# Substitutions in a minibinder against a bacterial M24 peptidase domain

The target is a bacterial protein containing a peptidase M24 domain.

Target sequence: MIDVTRESLEKGIAQAIPGNYVGDIGNAVQTHAEANGFSVVRELVGHGIGTALHEEPQIPNYGKAKHGHLLSAGMCIAIEPMINFGTKDVFTGPDGWTILTKDGKPSAHFEHTIAITDNGPRILSVGTNG

The site combines a β-strand, the N-terminal helix and a stretch near the C-terminus. The binder is a 91-residue miniprotein.

Starting design: SNHSYFLVYRLRLNVPGMVFDLRLNGLPGGKYLVRIRDKNGKVEERTFNSLEEAIKFLEDKRRYYRKQGDEMIAKIYESFIDMVRDLLKQQ

Folding the sequences together gives this model.
């Protein structure tokens, strides 16, 4: 499960290139996770971190290829798939923010911050205001 | 409480009876913070001057858990180390 979640994230990141769409990212994550018998949580989505467009766009970990917001060079985004061993259903735990699986089965949640560049996605290790 | 932190990677594993959480943050001055919430909920934070030093620390943790027979936890560290190595290669 850990390897599949990482692979799903990597496949999503590979789609984060100029000219692709947000749906290409989510589709790649979803397709790989489901092909391995796991499910993708819908309630947790990635998001944009651009200085020009704050909090846009949402980056679902599921969706249709070639759909949604157009990706362009200079965008910064977070991709954060949560992959469940069982069903996709989750609830918020007693602390008010921890997301737990309804069936009590394992989950893995990865998060990665990247910049979209003409030379492909680039891992961010510092803020983009640089 | 420190708003100058920049989240680079996060890995959280929820399994029955255990939540494990690993984070890598970028810090001012080209430094890095590694934060670990272990299987008992104990938090460990440590600052490094380089990715190579952070990787060495994480590798020591991975080897410890593998030697203890905690293969799932060792796999978590292995996966996280590979992600940190990808950042190192990019530099």
């Amino acid at each position: 499960m850990i390897d599949v979640t990482r692979e799903s994230l990597e496949k999503g990141i590979a789609q984060a290139i100029p000219g692709n769409y947000v749906g290409d990212i989510g589709n790649a994550v979803q397709t790989h996770a489901e092909a391995n018998g796991f499910s993708v949580v819908r309630e947790l989505v990635g998001h944009g971190i651009g200085t020009a467009l704050h909090e846009e766009p949402q980056i679902p970990n599921y969706g249709k290829a070639k759909h949604g917001h157009l990706l362009s060079a200079g965008m910064c985004i977070a991709i954060e798939p949560m992959i469940n061993f069982g069903t996709k259903d989750v609830f918020t735990g007693p602390d008010g923010w921890t997301i737990l699986t309804k069936d009590g089965k394992p989950s893995a949640h990865f998060e990665h911050t990247i910049a979209i560049t003409d030379n492909g996605p680039r891992i961010l290790s510092v803020g983009t205001n640089g | 409480s420190n708003h100058s932190y920049f989240l680079v990677y996060r890995l959280r594993l929820n399994v029955p009876g255990m939540v494990f959480d690993l984070r890598l943050n970028g810090l001012p001055g080209g430094k890095y913070l590694v934060r670990i919430r272990d299987k008992n909920g104990k938090v460990e934070e440590r600052t490094f001057n380089s990715l190579e030093e952070a990787i060495k620390f994480l590798e020591d943790k991975r080897r410890y858990y593998r030697k203890q027979g905690d293969e799932m936890i060792a796999k978590i560290y292995e996966s996280f180390i590979d992600m940190v190595r990808d950042l190192l290669k990019q530099q």

The binder's first strand, F6 to V15, pairs through backbone hydrogen bonds with target S107 to T113. Its second helix lies against target I2, D3, R6, F110 and I123. All structures and binding effects described here come from computation, not measurement.

Each mutant is made from and compared with the current lead, initially the starting design. Target residues are always labelled as such, and all others belong to the binder.

1. Y9L leaves predicted affinity about the same. In the first strand, tyrosine rests against target H112 and I123, whereas the smaller leucine reaches only the histidine. The aromatic ring therefore seems dispensable, but the starting design stays the current lead.

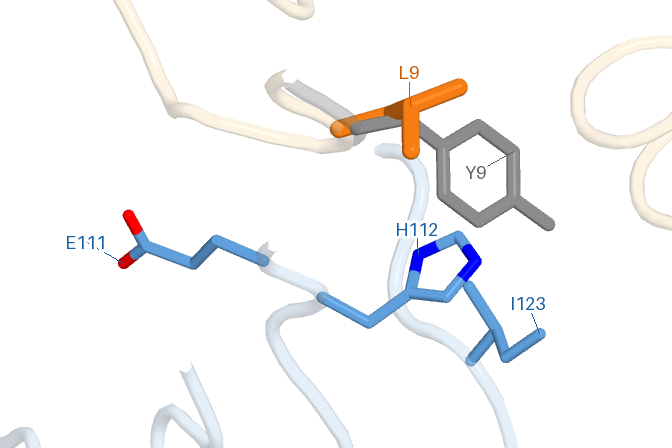
Y9L near target H112 and I123, with the old side chain gray, the new one orange and target residues blue. Each close-up shows one of several predicted models, with close polar atoms joined by dashes; the description keeps to bonds found in a majority of the models.

2. L11Y+N14T is predicted to bind more weakly. Y11 keeps leucine's contact with target F110 and spreads onto target I2 and A108, both of which L13 loses. T14 preserves the backbone bond to target S107. The larger ring may simply be taking over its neighbour's surface.

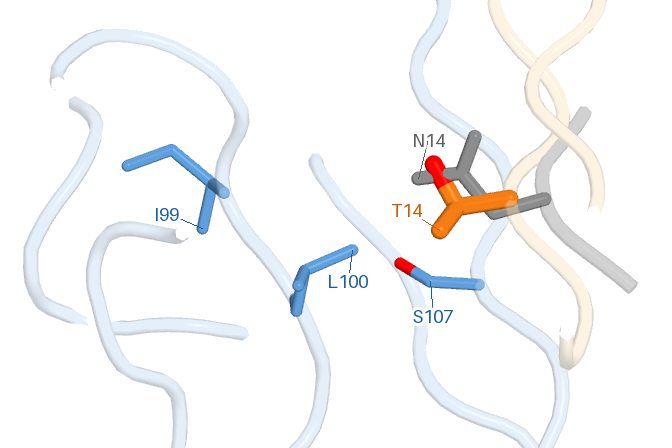
N14T beside target I99, L100 and S107.

3. R12K+D86S comes out behind in the prediction. K12 retains the strand's backbone bond to target H109. In the second helix, serine escapes aspartate's like-charge encounter with target E10 but gives up a salt bridge to target R6. That loss may matter, although neither substitution is tested alone.

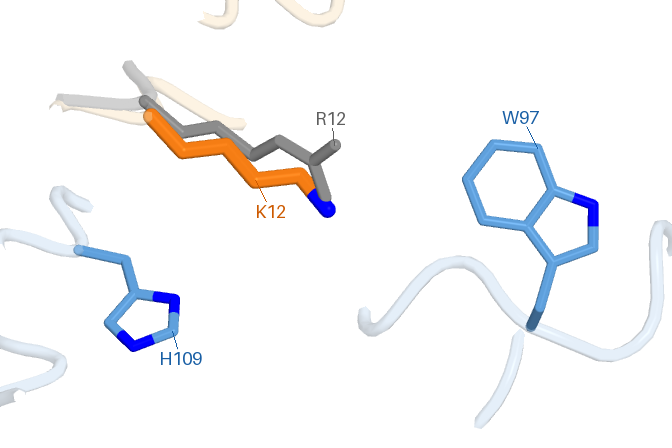
R12K beside target W97 and H109.

4. With N14T+G17M+M18P, predicted affinity falls sharply. The binder cannot be placed reliably on the target, so its new contacts are unknown. Neither G17 nor M18 holds the target beforehand. Replacing a flexible loop glycine and putting proline into the second strand could disturb the binder's own fold.

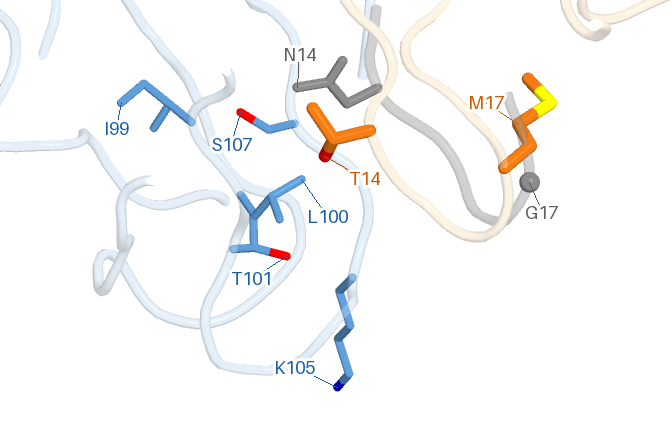
N14T and G17M with target I99, L100, K105 and S107.

5. Y9L+N14T is predicted to bind more tightly and becomes the current lead. L9 keeps target H112 while releasing target I123, and M83 gains contact with target R6 and H112. Since Y9L alone is neutral, N14T appears to make the difference in this background. Its backbone bond to target S107 is unchanged, so threonine's preference for β-strands is one possible explanation.

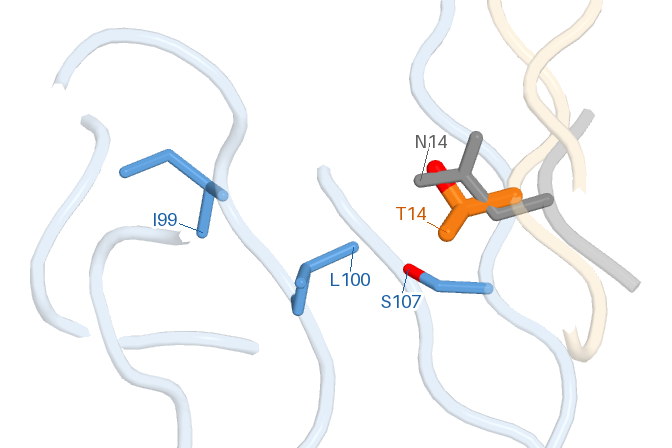
N14T with target I99, L100 and S107 nearby.

6. K42R makes no appreciable difference to the modelled interaction and is not kept. This fourth-strand position retains its positive charge, and neither side chain engages the target.

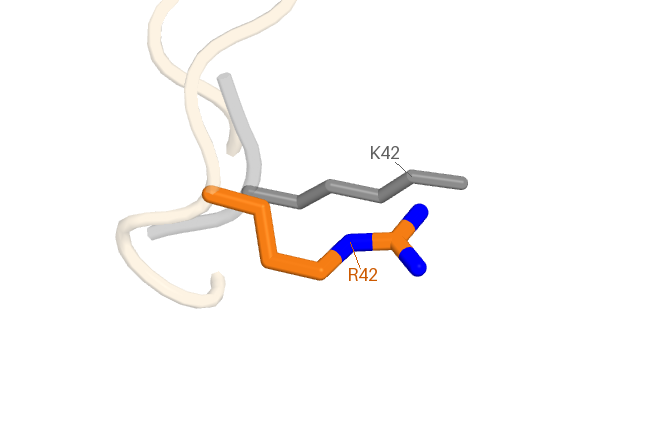
K42R, with no target residue close enough to draw.

7. With L11Y+I76L+D86Q, the modelled interaction gets stronger, and all three enter the current lead. Y11 stays on target F110 and adds a hydrogen bond to target H112, which it lacks in mutant 2. In the second helix, I76 only grazes target I2, whereas L76 settles against target F110. Q86 replaces a like-charge pairing with a hydrogen bond to target E10. Each change is chemically plausible, but this mutant cannot apportion the gain.

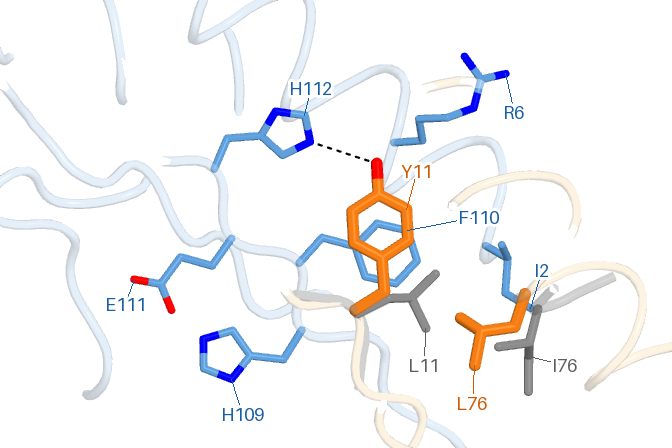
L11Y and I76L among target I2, R6, F110 and H112.

8. M72L+Q86N comes out level in the prediction and is set aside. In the second helix, L72 sits more firmly against target I2 than methionine does, while the shorter N86 loses the hydrogen bond to target E10. The effects may cancel, or both may be small.

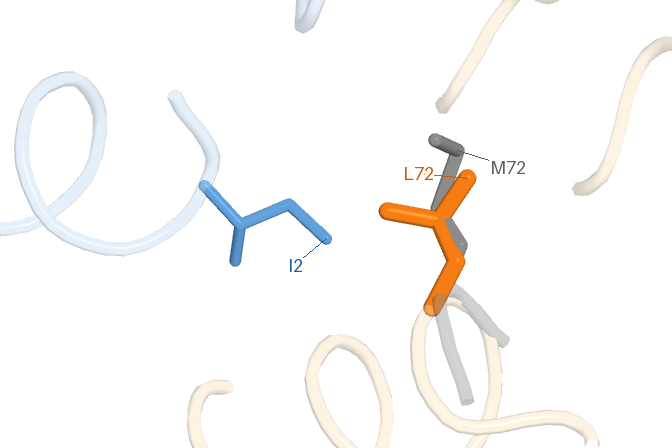
M72L next to target I2.

9. F6Y+L76I is predicted to bind much more weakly. F6 nestles among target T113 and L124 to G127, but Y6 retains only target V126, perhaps because the hydroxyl fits poorly. I76 trades target F110 for target I2, the binder shifts, and Y11 loses its bond to target H112. Either substitution could contribute.

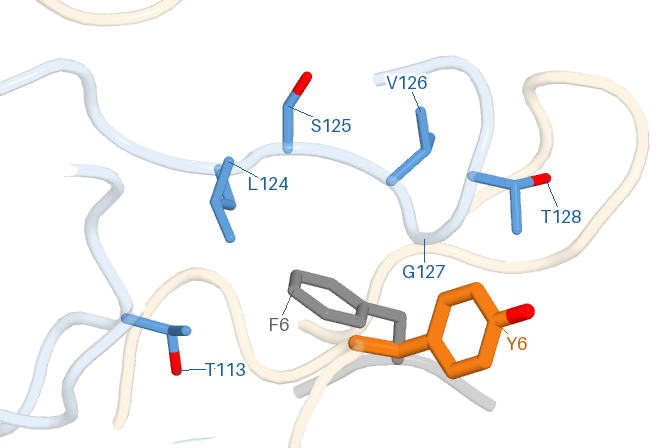
F6Y beside target T113 and L124 to T128.

10. L76I+D82E is inferior by the score. D82 only brushes target R6, while the longer E82 forms a salt bridge with it but also approaches the negative target E10. I76 again moves from target F110 to target I2, and Y11's hydrogen bond again disappears. The repetition suggests that leucine at 76 helps position the tyrosine.

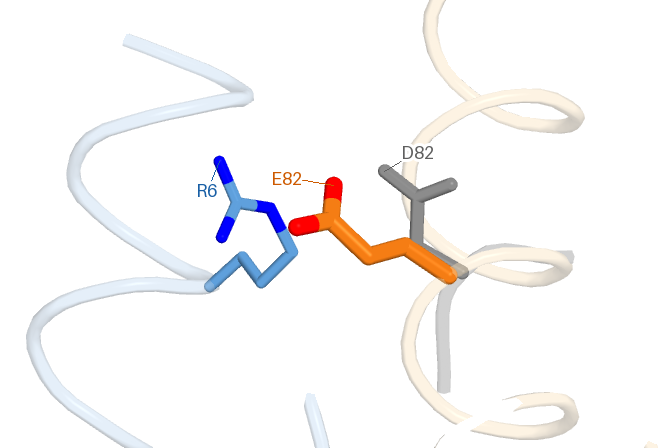
D82E next to target R6.

11. After M83Q, predicted affinity is essentially unchanged, and the current lead stands. This helix methionine lies against target R6, E10 and H112. Glutamine hydrogen-bonds to the latter two, but Y11 loses its own bond to the histidine, so the new polar contacts may only compensate for what is lost.

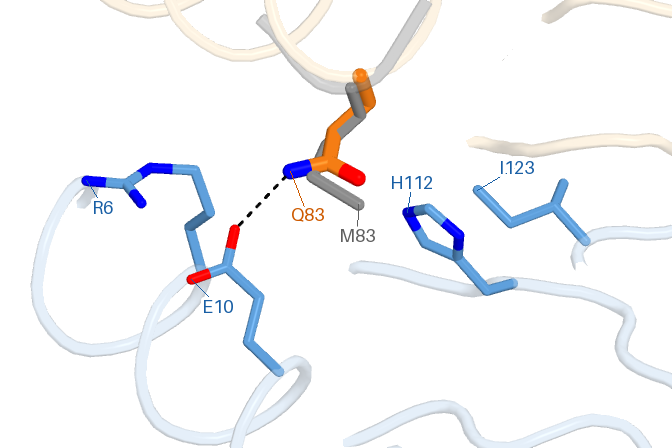
M83Q among target R6, E10, H112 and I123.

12. With G26S+M72S+L76V, the modelled interaction gets weaker. In the second strand, S26 adds a hydrogen bond to the backbone of target G127, while S72 loses methionine's faint contact with target I2. V76 leaves target F110 for target I2, and Y11's bond to target H112 breaks. Valine is β-branched like isoleucine, a shape that seems ill suited here.

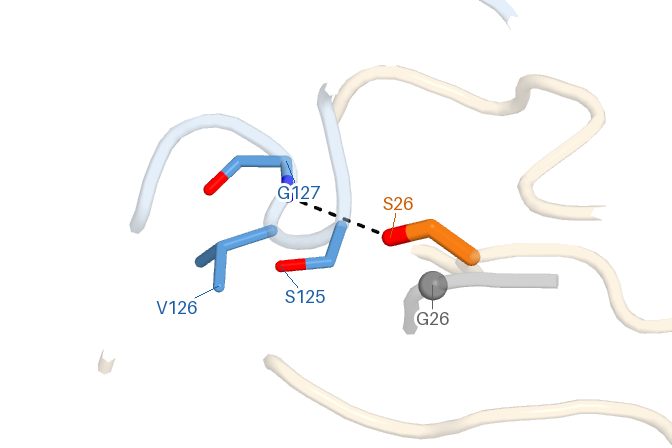
G26S near target S125, V126 and G127.

13. Y11F makes predicted affinity fall steeply. Phenylalanine still meets target F110 but has no hydroxyl to bond with target H112, and L76 also loses target F110. This single substitution isolates the hydroxyl's importance and suggests that positions 11 and 76 support each other.

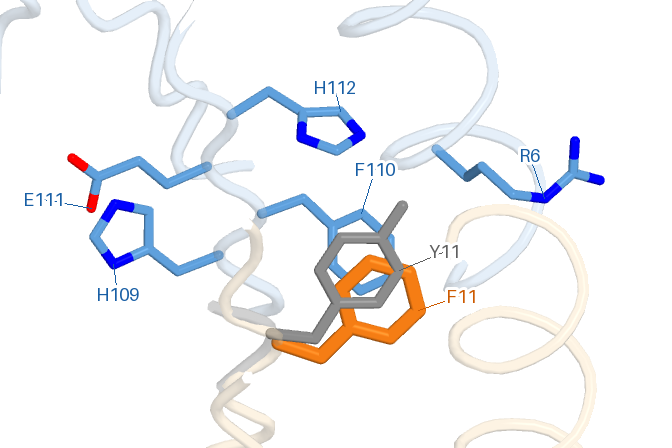
Y11F beside target R6, F110 and H112.

14. M83A comes out ahead in the prediction and joins the current lead. Where methionine presses against target R6, E10 and H112, alanine only skims the surface. Y11 now rests against target H112 as well as bonding to it, although L7 loses target E111. The smaller side chain probably leaves the tyrosine room to settle.

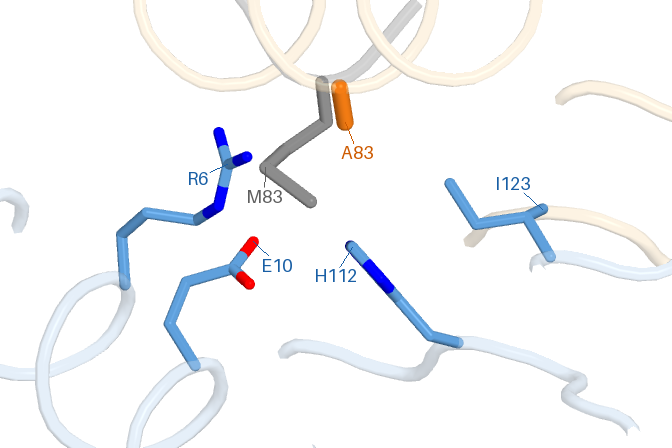
M83A among target R6, E10, H112 and I123.

15. L7F+G26L is predicted to bind more weakly. F7 preserves the backbone bond to target T113. L26 covers target S125 and V126, a patch that glycine scarcely reaches, but F6 and V8 both lose target S125. The added bulk may compete with the first strand.

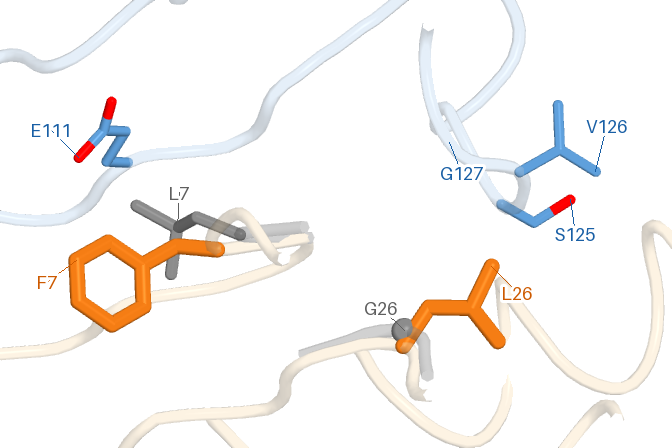
G26L and L7F with target E111 and S125 to G127.

16. L7F+L9K+L87V falls far behind in the prediction. F7 loses the backbone bond to target T113 and takes over F6's contacts with target T113, L124 and S125, hinting that the strand has slipped. K9 stays against target H112 and bonds to the backbone of target L124, but may pay for burying a charge. In the helix, V87 keeps leucine's partners.

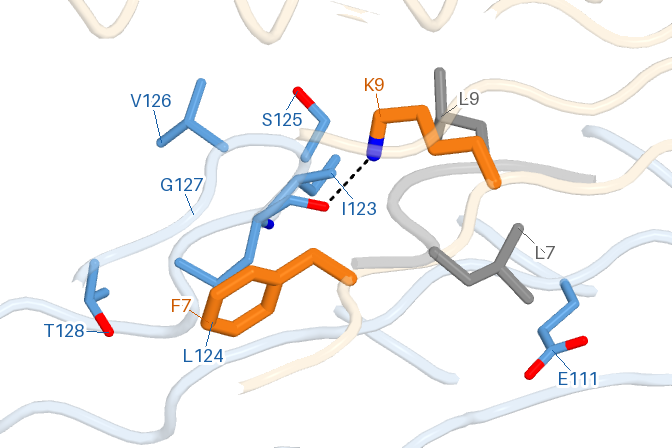
L7F and L9K with target E111 and I123 to T128.

17. With Y11L+D82W, the modelled interaction gets much weaker. W82 leans on target R6 more than aspartate does and bonds to target E10. L11 keeps target F110 but loses target R6 and H112, while L76 slips off target F110. Given mutant 13, removing the tyrosine is the likelier cause, though tryptophan's effect is not isolated.

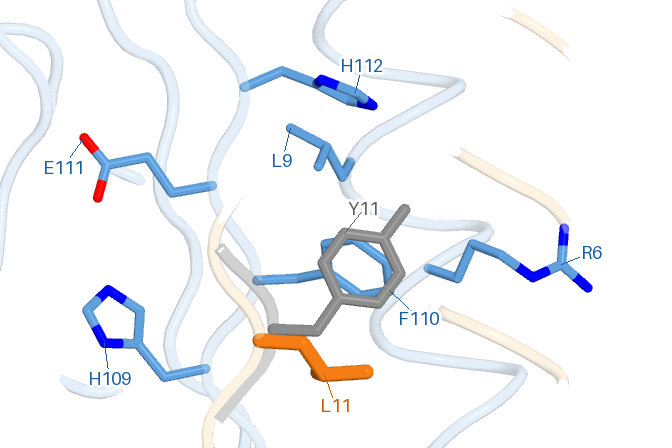
Y11L beside target R6, F110 and H112.

18. V8I+L87T+Q90E ties with the current lead by the score and is not adopted. I8 preserves valine's contacts, including the backbone bond to target T113. At the helix end, T87 releases target S125, and E90 keeps the bond to target I123's backbone but loses the one to target R122. A new bond from Q91 to target S125 may help offset these losses.

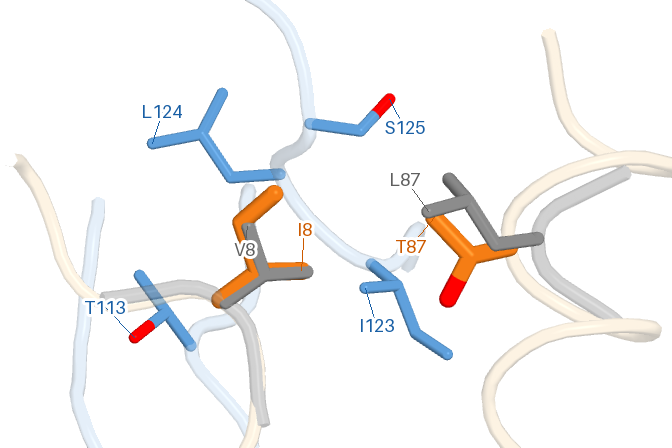
V8I and L87T near target T113, I123 and S125.

19. R10M+Y11I is greatly inferior by the score. M10 maintains the backbone bond to target E111, but I11 holds only target F110, abandoning target R6 and H112. The binder shifts, and F6 loses target S125 to G127. This fits the other replacements of Y11, although R10M may share the blame.

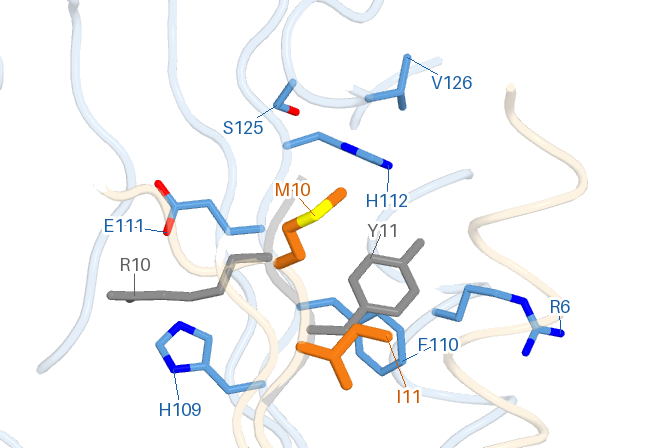
Y11I and R10M with target R6, F110, E111 and H112.

The best design overall is mutant 14, which carries Y9L+L11Y+N14T+I76L+M83A+D86Q. It is predicted to bind far more tightly than the starting design, and its interface is modelled with confidence.

Final sequence: SNHSYFLVLRYRLTVPGMVFDLRLNGLPGGKYLVRIRDKNGKVEERTFNSLEEAIKFLEDKRRYYRKQGDEMIAKLYESFIDAVRQLLKQQ

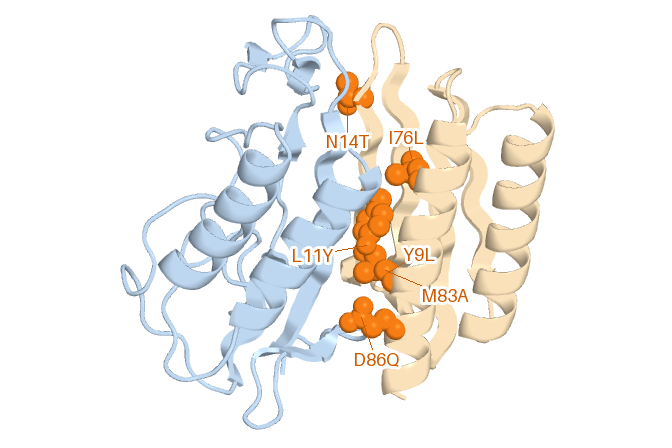
The final complex, with the target pale blue, the binder pale orange and side chains that differ from the start as orange spheres.

For this target, the predictions favor a binder strand paired along target S107 to T113 and backed by a helix. On the strand, they favor phenylalanine at 6 against the target's C-terminal loop, leucine at 9 together with threonine at 14, and above all tyrosine at 11, with its ring on target F110 and its hydroxyl on target H112. On the helix, they favor leucine at 76 against target F110 and a small alanine at 83, both of which appear to help seat that tyrosine. A neutral amide at 86 suits the mixed charges of target R6 and E10, while K75 pairs with target D3 and the more tolerant positions 87 and 90 cover target I123.

The predictions disfavor replacing Y11. Less certainly, because these changes come in combinations, they also disfavor β-branched residues at 76, tyrosine at 6, extra bulk at 7 and 26, lysine at 9, and methionine and proline at 17 and 18. A new contact is no guarantee of higher predicted affinity, especially when it displaces one that the first strand already makes.